# Side-chain changes in an antibody Fv directed at an Asgard NusA-like protein

The target is the transcription elongation factor NusA-like protein from the Asgard group, possibly a single domain of it.

Target sequence: MKLPICVIDAQTNTLCRKCKQLYREGKISDIDIEISKIIIDASKSSKDLKGISFYSSYELSDVVMVITRKQDVALLSSPEIVDKIKQNTQKEVRFLEKTNNPKKLVESLLDPVPIVNVTTLYLPPFSDKEYKIEIEKKFKGKLPIPEEIIVQTITSVLDTEAYIEFV

Starting Fv, numbered sequentially along each chain: VH: QVQLQQSGAELVRPGTSVKVSCKASGYNFEDSELEWIKQRPGQGLEWIGVIDPEDGDTNYNEKFRVKATLTADKSSSTAYMQLSSLTSDDSAVYFCARFPKFYWGQGTLVTVSA VL: DIVMTQAAPSVPVTPGESVSISCRSSKSLDDTPLGNGLFWFLQRPGQSPQVLIYRASDRASGVPDRFSGSGSGTAFTLRISRVEAEDVGVYYCMQNYDDDDTFGSGTRLEIK

Backbone model:
């Protein structure tokens, strides 16, 4: 089992020194810890969960994004886990495959809506990095998730500003 | 079942060093930090420090930073604490414990006698 | 370092009665997403310490429900209802909020 905190920390409800430091640095979040505890509790009655990988999570305005392996989505989508996340956050839950590729991330969020392109921009005067996501105008207002959530997801997961342009 | 088996009592002279061992069983030794605690006769508990067996990283109570050296051997699932430049103030029972102290070793009595 | 204070060095009790043991910290222990960094241990004569309570109020596995913890911030209480002879020993509070763990000085429970 892989968690964003040590497994023993989730089992004992107590952060070790290294995880405390990661928390203070903002590298792990309250939602990362909460989901880790939920998974540990569920694993007491489901041995299949002992092999999963949970990498990170992001609590956005309307949704909690859970970053995992594609093959783990089915096990983690169980009502025992998802319902507890919803109860604790009052938000919907979505699972995403871990990736550093902005195009792959956007494709997974927008499926089945196709994207035209994802372009990396370097903005003057400091060459700040940002992603431009191009979608056909005919899909404006017809996206599977709100534009705000798409931008928040990309900004949080890739630590890079992004915007959508309808072309 | 988780067990921490410590080495036996030590009778040592002032100015020397001693090394106490703590052998772990019943869990994967690398999965959690291992802590050391001192208790002088008739006195309370003092936290000495902690070691991460995965990479050997340590954190010490400042009071013990020069006195104690923590190491771990993954191949034998054993943690060690070395106490240097011993004085009578070092005479105590020393415990190891698995983070966050749900499991304790039986203690090792160290007696420093001239 | 966070100083943990147990003001009472001993507490007498009659078997079957209830007792409370107090602990105070020099800094709030509430700043953790897992709740509170406060532990209670019992050390019986001649034995290693054993954890009774973690996170201020959660009982460790196998600890009877007559042991309960409460409190938040800087003030914490361990309550023992229906005290039994086997409860005799020294009770320590401890914090694991910062990187260095610190223990209180201990409170000895004595049968009167």
């Amino acid at each position: 089992m892989k968690l964003p905190i040590c497994v023993i920390d989730a089992q004992t409800n107590t952060l070790c020194r290294k995880c405390k430091q990661l928390y203070r640095e903002g590298k792990i979040s309250d939602i990362d810890i909460e989901i880790s505890k939920i998974i540990i509790d569920a694993s007491k009655s489901s041995k299949d969960l002992k092999g999963i990988s949970f990498y990170s999570s992001y609590e956005l305005s309307d949704v909690v994004m859970v970053i995992t392996r594609k093959q783990d989505v089915a096990l983690l989508s169980s009502p025992e886990i998802v319902d507890k996340i919803k109860q604790n956050t009052q938000k919907e839950v979505r699972f995403l495959e871990k990736t550093n590729n902005p195009k792959k991330l956007v494709e997974s969020l927008l499926d089945p809506v196709p994207i035209v392109n994802v372009t990396t921009l370097y903005l003057p005067p400091f060459s700040d990095k940002e992603y431009k996501i191009e979608i056909e105008k005919k899909f404006k207002g017809k996206l599977p998730i709100p534009e705000e959530i798409i931008v928040q997801t990309i900004t949080s997961v890739l630590d890079t500003e992004a915007y959508i342009e309808f072309v | 079942q988780v067990q921490l088996q410590q080495s036996g009592a030590e009778l040592v002279r002032p100015g020397t060093s001693v090394k106490v061992s703590c052998k772990a069983s019943g869990y994967n030794f690398e999965d959690s930090e291992l802590e050391w605690i001192k208790q002088r006769p008739g006195q309370g508990l003092e936290w000495i420090g902690v070691i991460d067996p995965e990479d050997g990283d340590t954190n010490y109570n400042e009071k013990f930073r020069v006195k104690a050296t923590l190491t771990a051997d993954k191949s034998s699932s054993t943690a060690y604490m070395q106490l240097s430049s011993l004085t009578s103030d070092d005479s105590a029972v020393y415990f190891c414990a698995r983070f966050p102290k749900f499991y304790w070793g039986q203690g090792t009595l160290v007696t420093v006698s001239a | 370092d966070i100083v943990m204070t147990q003001a009472a060095p001993s507490v007498p009790v009659t078997p079957g009665e209830s007792v409370s043991i107090s602990c105070r910290s020099s800094k709030s222990l509430d700043d953790t997403p897992l709740g509170n960094g406060l532990f209670w241990f019992l050390q019986r004569p001649g034995q290693s310490p054993q954890v009774l309570i973690y996170r201020a109020s959660d009982r460790a596995s196998g600890v009877p429900d007559r042991f309960s913890g409460s409190g938040s911030g800087t003030a914490f209480t361990l309550r023992i209802s229906r005290v039994e002879a086997e409860d005799v020993g020294v009770y320590y509070c401890m914090q694991n909020y910062d990187d260095d763990d610190t223990f209180g000085s201990g409170t000895r429970l004595e049968i009167k």

All structures and binding outcomes described here were predicted computationally, and none was measured.

## 1. Heavy F99N/light Y97D

In the starting design, heavy Phe99 of CDR-H3 lay against target Thr14, Leu15 and Cys16, and the backbone of light Tyr97 hydrogen-bonded to target Lys20. The pair of changes was predicted to be strongly deleterious and was discarded. No reliable complex emerged. Loss of the aromatic ring at heavy 99 was a plausible cause, although the two changes could not be separated.

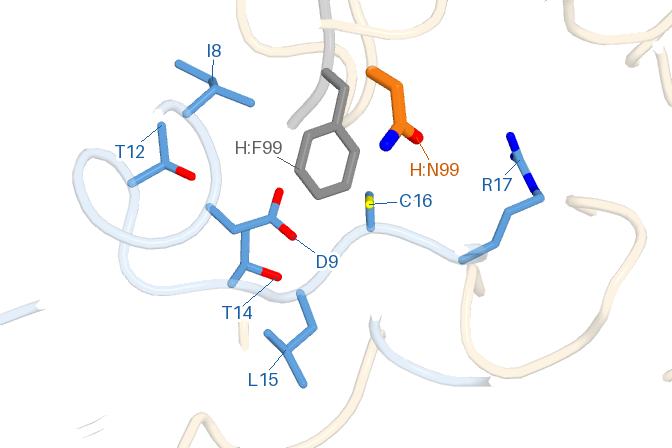
Heavy F99N near target Thr14, Leu15 and Cys16, with the old side chain gray, the new one orange and target residues blue. Dashes in these pictures mark polar contacts in a single prediction; a bond that most other predictions lack is treated as absent in the text.

## 2. Heavy D52N/N59Y

In CDR-H2, heavy Asp52 formed a salt bridge with target Lys18, and heavy Asn59 touched target Arg17. The variant ranked higher and became the running best. Heavy Asn52 only grazed the lysine, while heavy Tyr59 kept the arginine contact, and heavy Glu33 exchanged its salt bridge with that arginine for packing and a bond to its backbone. The broad tyrosine ring may have supported the long side chain better, but neither change was isolated.

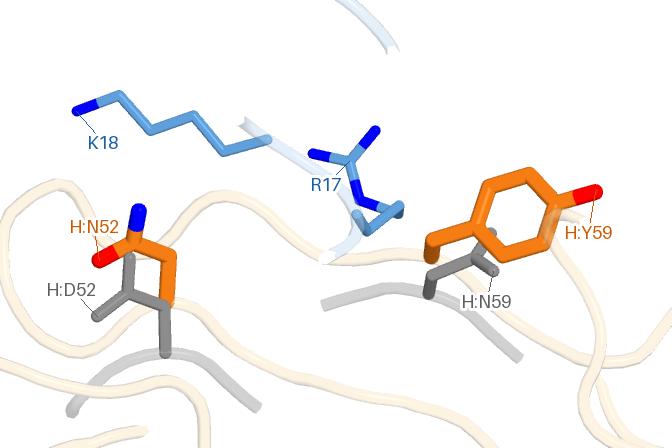
Heavy D52N/N59Y beside target Arg17 and Lys18.

## 3. Light Y54D/D99E

Light Tyr54, a framework residue, brushed target Thr12, and light Asp99 of CDR-L3 paired with target Arg24. Predicted affinity was far lower, and the running best stood. The complex could not be modelled with confidence. Since glutamate preserved the charge at light 99, replacing a framework ring with an acid seemed the more disruptive change, though this remained conjecture.

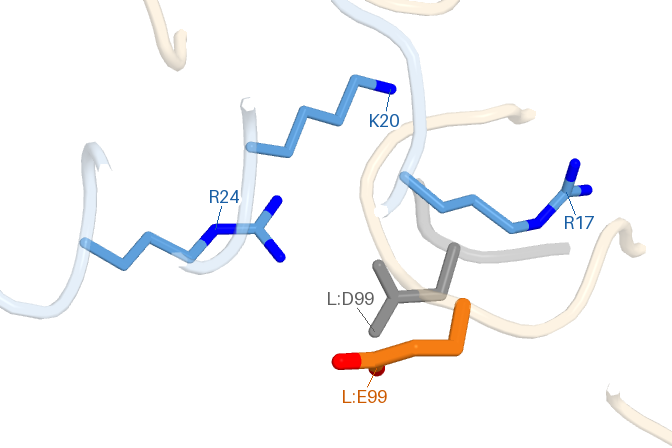
Light D99E with target Arg17, Lys20 and Arg24.

## 4. Light R55G

Light Arg55 of CDR-L2 rested on target Asn13, with its charge close to that of target Lys37. Glycine was predicted to bind worse and was not kept. It made no stable contact, and heavy Asp57 and Tyr59 also lost their interactions with target Arg17, which acquired other acidic partners. The packing provided by light Arg55 apparently outweighed any repulsion from the lysine.

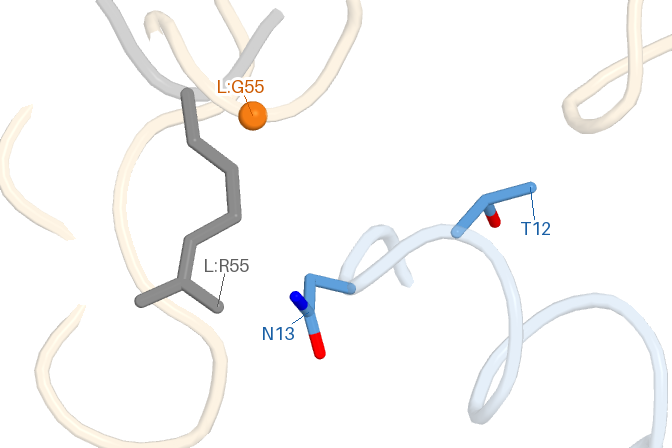
Light R55G beside target Thr12 and Asn13.

## 5. Heavy D31V/light P33E

Heavy Asp31 lay at the margin of target Ile8, while light Pro33 of CDR-L1 contacted target Tyr23, Asp30 and Ile33. Together the changes were expected to reduce affinity, so both were dropped. Heavy Val31 remained peripheral. Light Glu33 lost the isoleucine contact and brought a negative charge near target Asp30, a likely source of the penalty.

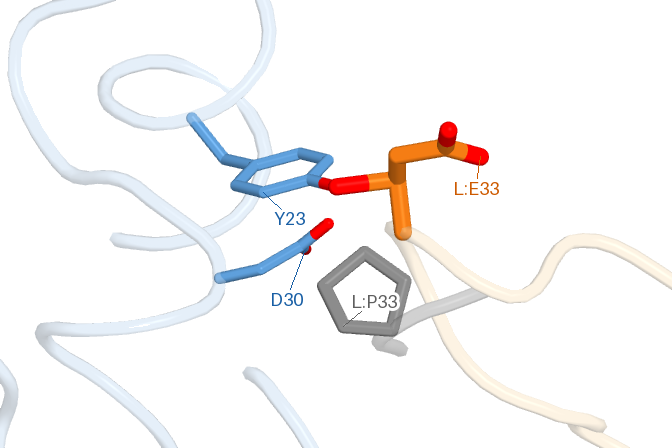
Light P33E near target Tyr23 and Asp30, with the old binder superposed on the new pose.

## 6. Heavy P100L/F102Q

Heavy Pro100 covered target Thr12 and Thr14, and heavy Phe102 also met the first of these threonines. This variant ranked far lower and was set aside. Heavy Leu100 retained both contacts, but heavy Gln102 had no steady partner, and light Phe39 left target Thr14. Despite new hydrogen bonds from light Arg55, CDR-H3 may have suffered from losing the rigidity of proline, the aromatic surface, or both.

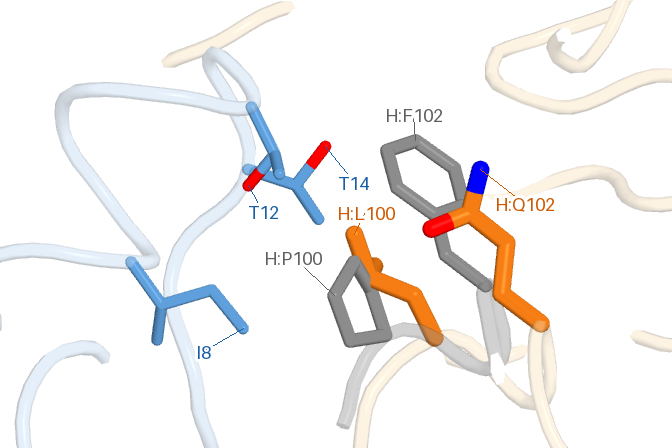
Heavy P100L/F102Q facing target Ile8, Thr12 and Thr14.

## 7. Light D99L

Light Asp99 was salt-bridged to target Arg24. Its replacement by leucine was predicted to be beneficial and was carried forward. Light Leu99 lay against target Arg17, Lys20, Gln21 and Arg24, and heavy Glu33 regained its salt bridge to the first of these. Such side chains have long aliphatic stems beneath their polar tips, and covering those stems was probably worth more than an ion pair.

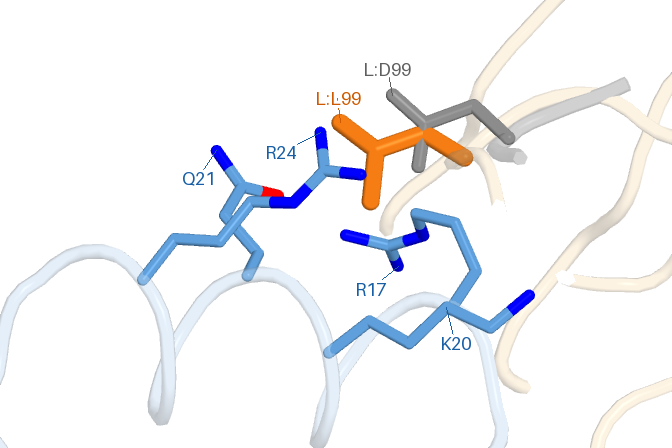
Light D99L among target Arg17, Lys20, Gln21 and Arg24.

## 8. Heavy Y59D

Heavy Tyr59 leaned on target Arg17. With aspartate in its place, predicted affinity was lower, and the tyrosine was retained. Heavy Asp59 still touched the arginine but formed no salt bridge, and light Pro33 and Leu34 lost some of their packing. An aromatic face thus appeared more useful here than a complementary charge.

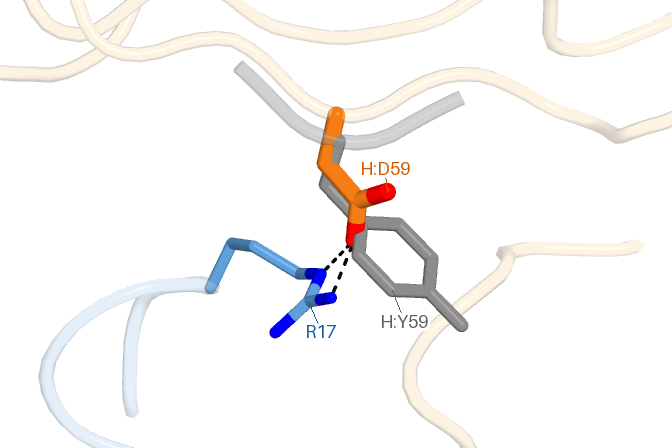
Heavy Y59D next to target Arg17.

## 9. Heavy F99P

In the running best, heavy Phe99 contacted target Ile8 as well as the loop residues Thr14, Leu15 and Cys16. Proline was predicted to be severely deleterious and was rejected. No dependable binding geometry was obtained. Although nonpolar, proline was probably too small to fill the site, and it may also have distorted CDR-H3.

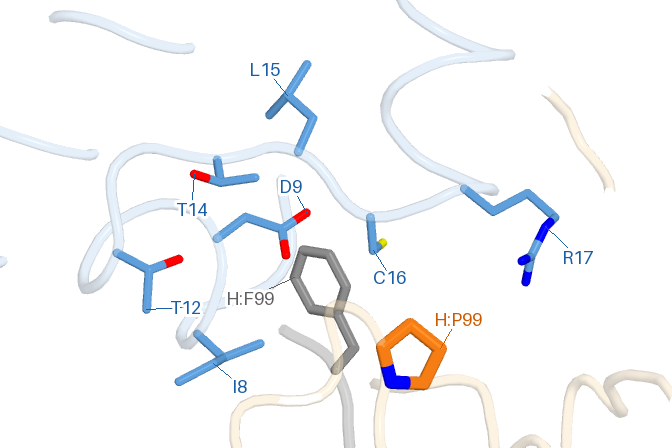
Heavy F99P with target Ile8, Thr14, Leu15 and Cys16.

## 10. Heavy F99E

Glutamate was next placed at heavy 99, where phenylalanine spanned target Ile8 and the Thr14–Cys16 loop segment. The design ranked much lower, leaving the running best unchanged. Again the model gave no trustworthy complex. A carboxylate would be costly to bury against this uncharged patch, and the results with asparagine, proline and glutamate were all consistent with a need for a large hydrophobic side chain.

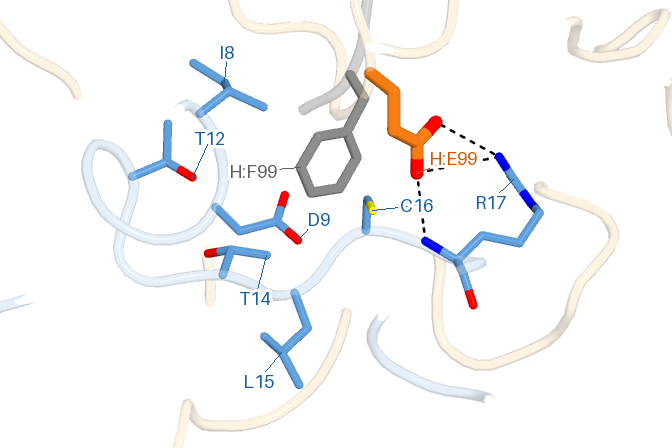
Heavy F99E opposite target Ile8, Thr14, Leu15 and Cys16.

## 11. Heavy N52D/light T32G/P33I

Heavy Asn52 scarcely reached target Lys18, light Thr32 had no persistent contact, and light Pro33 touched target Leu15, Tyr23 and Ile33. The combination was expected to enhance affinity and became the running best. The restored heavy Asp52 formed a salt bridge with the lysine, as did heavy Asp55. Light Ile33 packed against target Asp30, Ile33 and Glu34 and bonded through its backbone to target Asn13, while light Asp31 paired with target Arg24. Light Gly32 made no steady contact but may have let CDR-L1 resettle. Recovered charge pairing and the new loop fit could each have contributed.

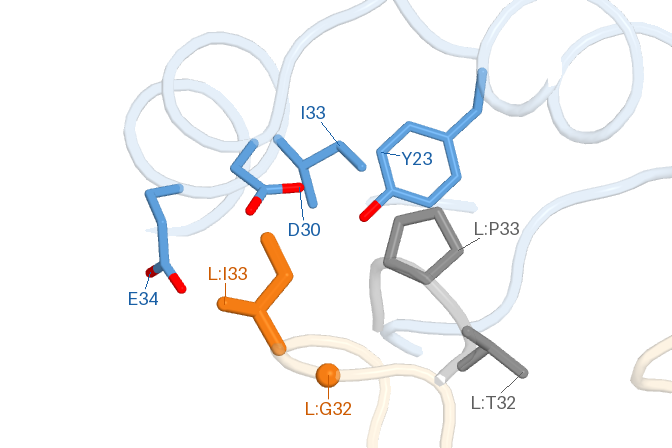
Light T32G/P33I near target Tyr23, Asp30, Ile33 and Glu34, with the old binder superposed on the new pose.

## 12. Light Y54F

Light Tyr54 made only glancing contact with target Thr12 and Thr14. Removing its hydroxyl was predicted to be neutral, and the change was not adopted. Light Phe54 packed against target Thr12, and heavy Pro100 reached target Ile8, with no evident net gain. The hydroxyl therefore seemed dispensable.

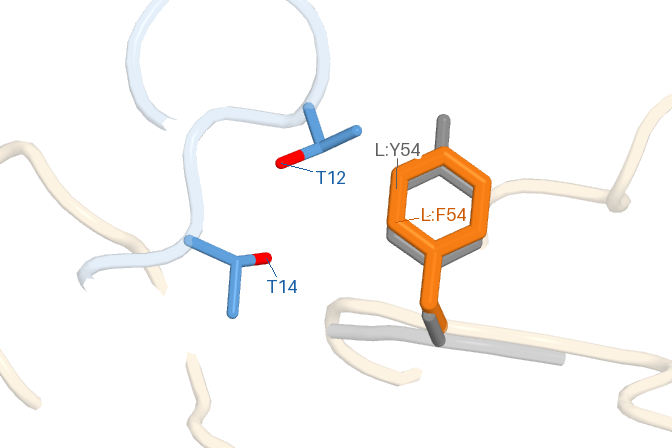
Light Y54F beside target Thr12 and Thr14.

## 13. Light I33S/Y97M/L99V

Light Ile33 lay on target Asp30, Ile33 and Glu34, the backbone of light Tyr97 bonded to target Arg24, and light Leu99 covered target Arg17, Lys20 and Gln21. The triple variant was predicted to bind far worse and went no further. Light Ser33 traded its packing for a hydrogen bond to target Asp30, light Val99 reached only target Arg17, and light Met97 preserved backbone bonding. Reduced nonpolar coverage at light 33 and 99 offered a reasonable joint explanation.

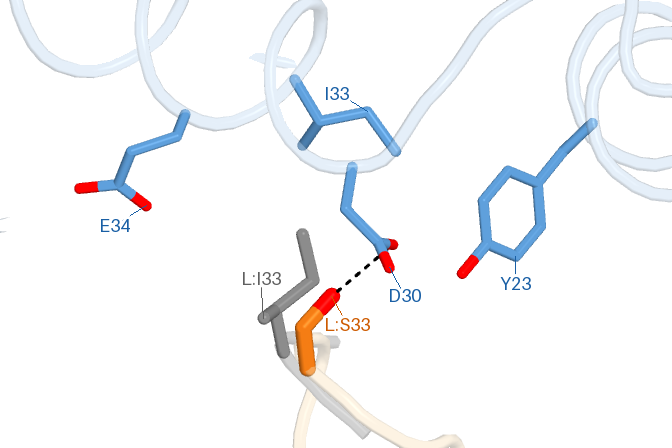
Light I33S facing target Tyr23, Asp30, Ile33 and Glu34.

## 14. Heavy E33R/light Y54T/L99I

Heavy Glu33 of CDR-H1 packed against target Cys16 and Arg17 and hydrogen-bonded to the backbone of target Arg17 and Lys18. Light Tyr54 skirted target Thr12 and Thr14, and light Leu99 spanned target Arg17, Lys20 and Gln21. The variant ranked lower and was discarded. Heavy Arg33 lost the backbone bonds and placed a positive charge near target Lys18. Light Thr54 had no stable contact, and light Ile99, like valine before it, touched only target Arg17. Any of these losses could have mattered.

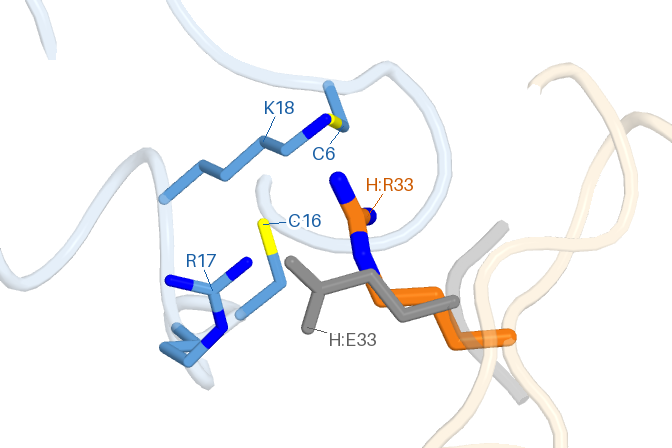
Heavy E33R near target Cys16, Arg17 and Lys18.

## 15. Heavy Y59S/light I33N/R55L

Heavy Tyr59 supported target Arg17, light Ile33 adjoined target Asp30, Ile33 and Glu34, and light Arg55 met target Asn13 while bonding to the backbone of target Thr12. These changes were expected to reduce affinity sharply, and none was retained. Heavy Ser59 still touched the arginine, but light Asn33 engaged only target Asp30, and light Leu55 kept the packing without the hydrogen bond. Heavy Glu33 also lost its bonds to the target backbone. The damage may have accumulated across several sites.

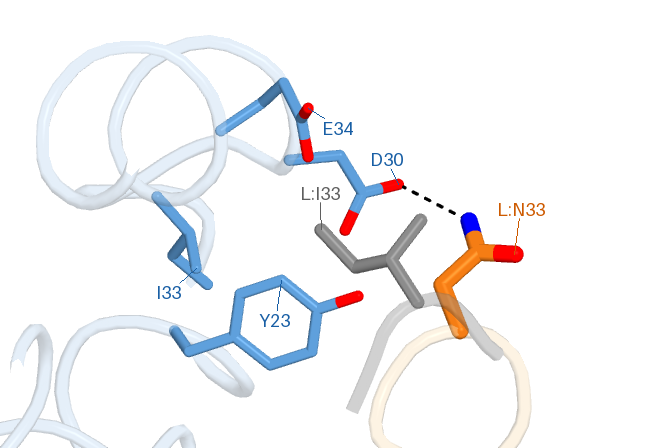
Light I33N with target Tyr23, Asp30, Ile33 and Glu34.

## 16. Light L34V

Light Leu34 of CDR-L1 sat among target Asn13, Leu15, Tyr23 and Ile33. Shortening it to valine was predicted to be deleterious, so leucine remained. Light Val34 contacted only target Leu15, and the neighbouring light Asp31 and Ile33 lost their polar links to the target. Although CDR-L3 gained polar contacts, this largely hydrophobic site appeared to need the reach of leucine.

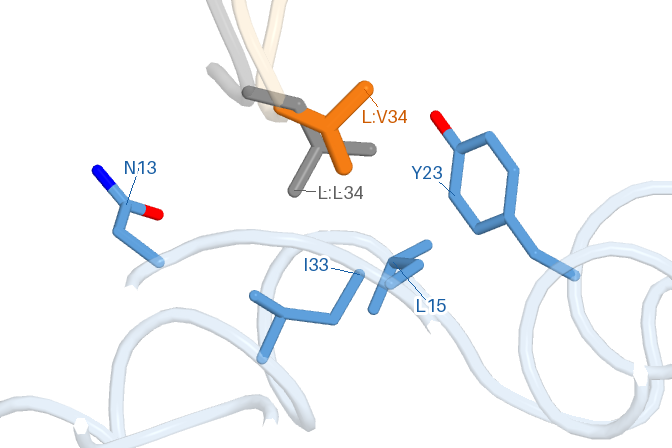
Light L34V among target Asn13, Leu15, Tyr23 and Ile33.

## 17. Heavy Y59I/light L34S

Heavy Tyr59 flanked target Arg17, and light Leu34 occupied the site between target Asn13, Leu15, Tyr23 and Ile33. Predicted affinity was much lower, and the running best was kept. Heavy Ile59 maintained contact with the arginine, although heavy Asp57 lost its salt bridge there. Light Ser34 hydrogen-bonded to target Asn13 but abandoned the hydrophobic residues. This agreed with the valine result, though the heavy-chain change may have shared responsibility.

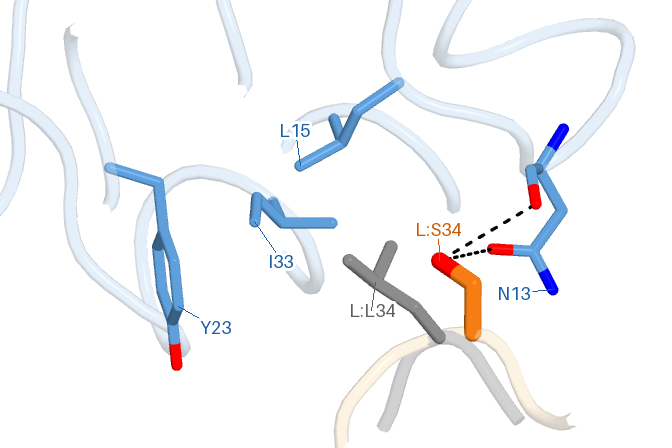
Light L34S beside target Asn13, Leu15, Tyr23 and Ile33.

## The final design and the preferences of the target

The best design overall came from trial 11. It carried heavy N59Y and light T32G/P33I/D99L, had a confidently modelled interface, and ranked far higher than the start.

Final sequence: VH: QVQLQQSGAELVRPGTSVKVSCKASGYNFEDSELEWIKQRPGQGLEWIGVIDPEDGDTYYNEKFRVKATLTADKSSSTAYMQLSSLTSDDSAVYFCARFPKFYWGQGTLVTVSA VL: DIVMTQAAPSVPVTPGESVSISCRSSKSLDDGILGNGLFWFLQRPGQSPQVLIYRASDRASGVPDRFSGSGSGTAFTLRISRVEAEDVGVYYCMQNYDLDDTFGSGTRLEIK

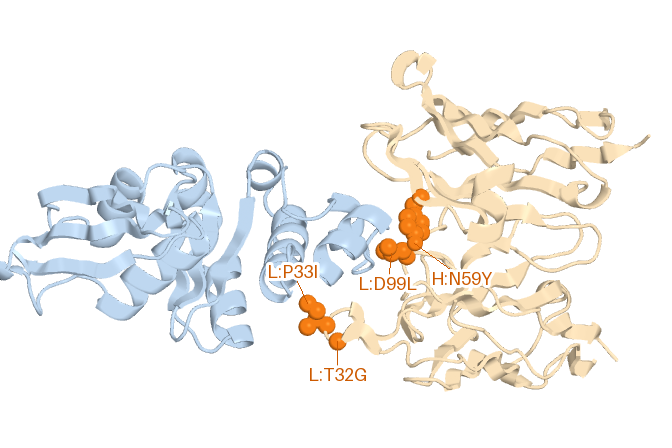
The final complex, with the target pale blue, the binder pale orange and side chains differing from the start shown as orange spheres.

The predictions favored substantial nonpolar side chains over the target's Asn13–Cys16 loop and adjoining helices. The clearest cases were phenylalanine at heavy 99 and leucine at light 34. Isoleucine at light 33 and the heavy Pro100 and Phe102 pair were also preferred, though only in combined changes. Light 55 did better with arginine than glycine, and light 54 accepted either tyrosine or phenylalanine.

On the basic face of the target, the predictions favored a mixture of charge and packing. Heavy Asp52, Asp55 and Asp57 supplied salt bridges around target Arg17 and Lys18, and heavy Glu33 bonded to their backbone. At heavy 59 and light 99, however, tyrosine and leucine each outranked aspartate, probably by lying along the target's long side chains.

The predictions argued against shrinking the hydrophobic anchors or exchanging their packing for small polar groups. Designs with shorter-reaching, β-branched residues at light 99, a positive charge near target Lys18 or a negative charge near target Asp30 also ranked lower, although each of these features was tested alongside other changes.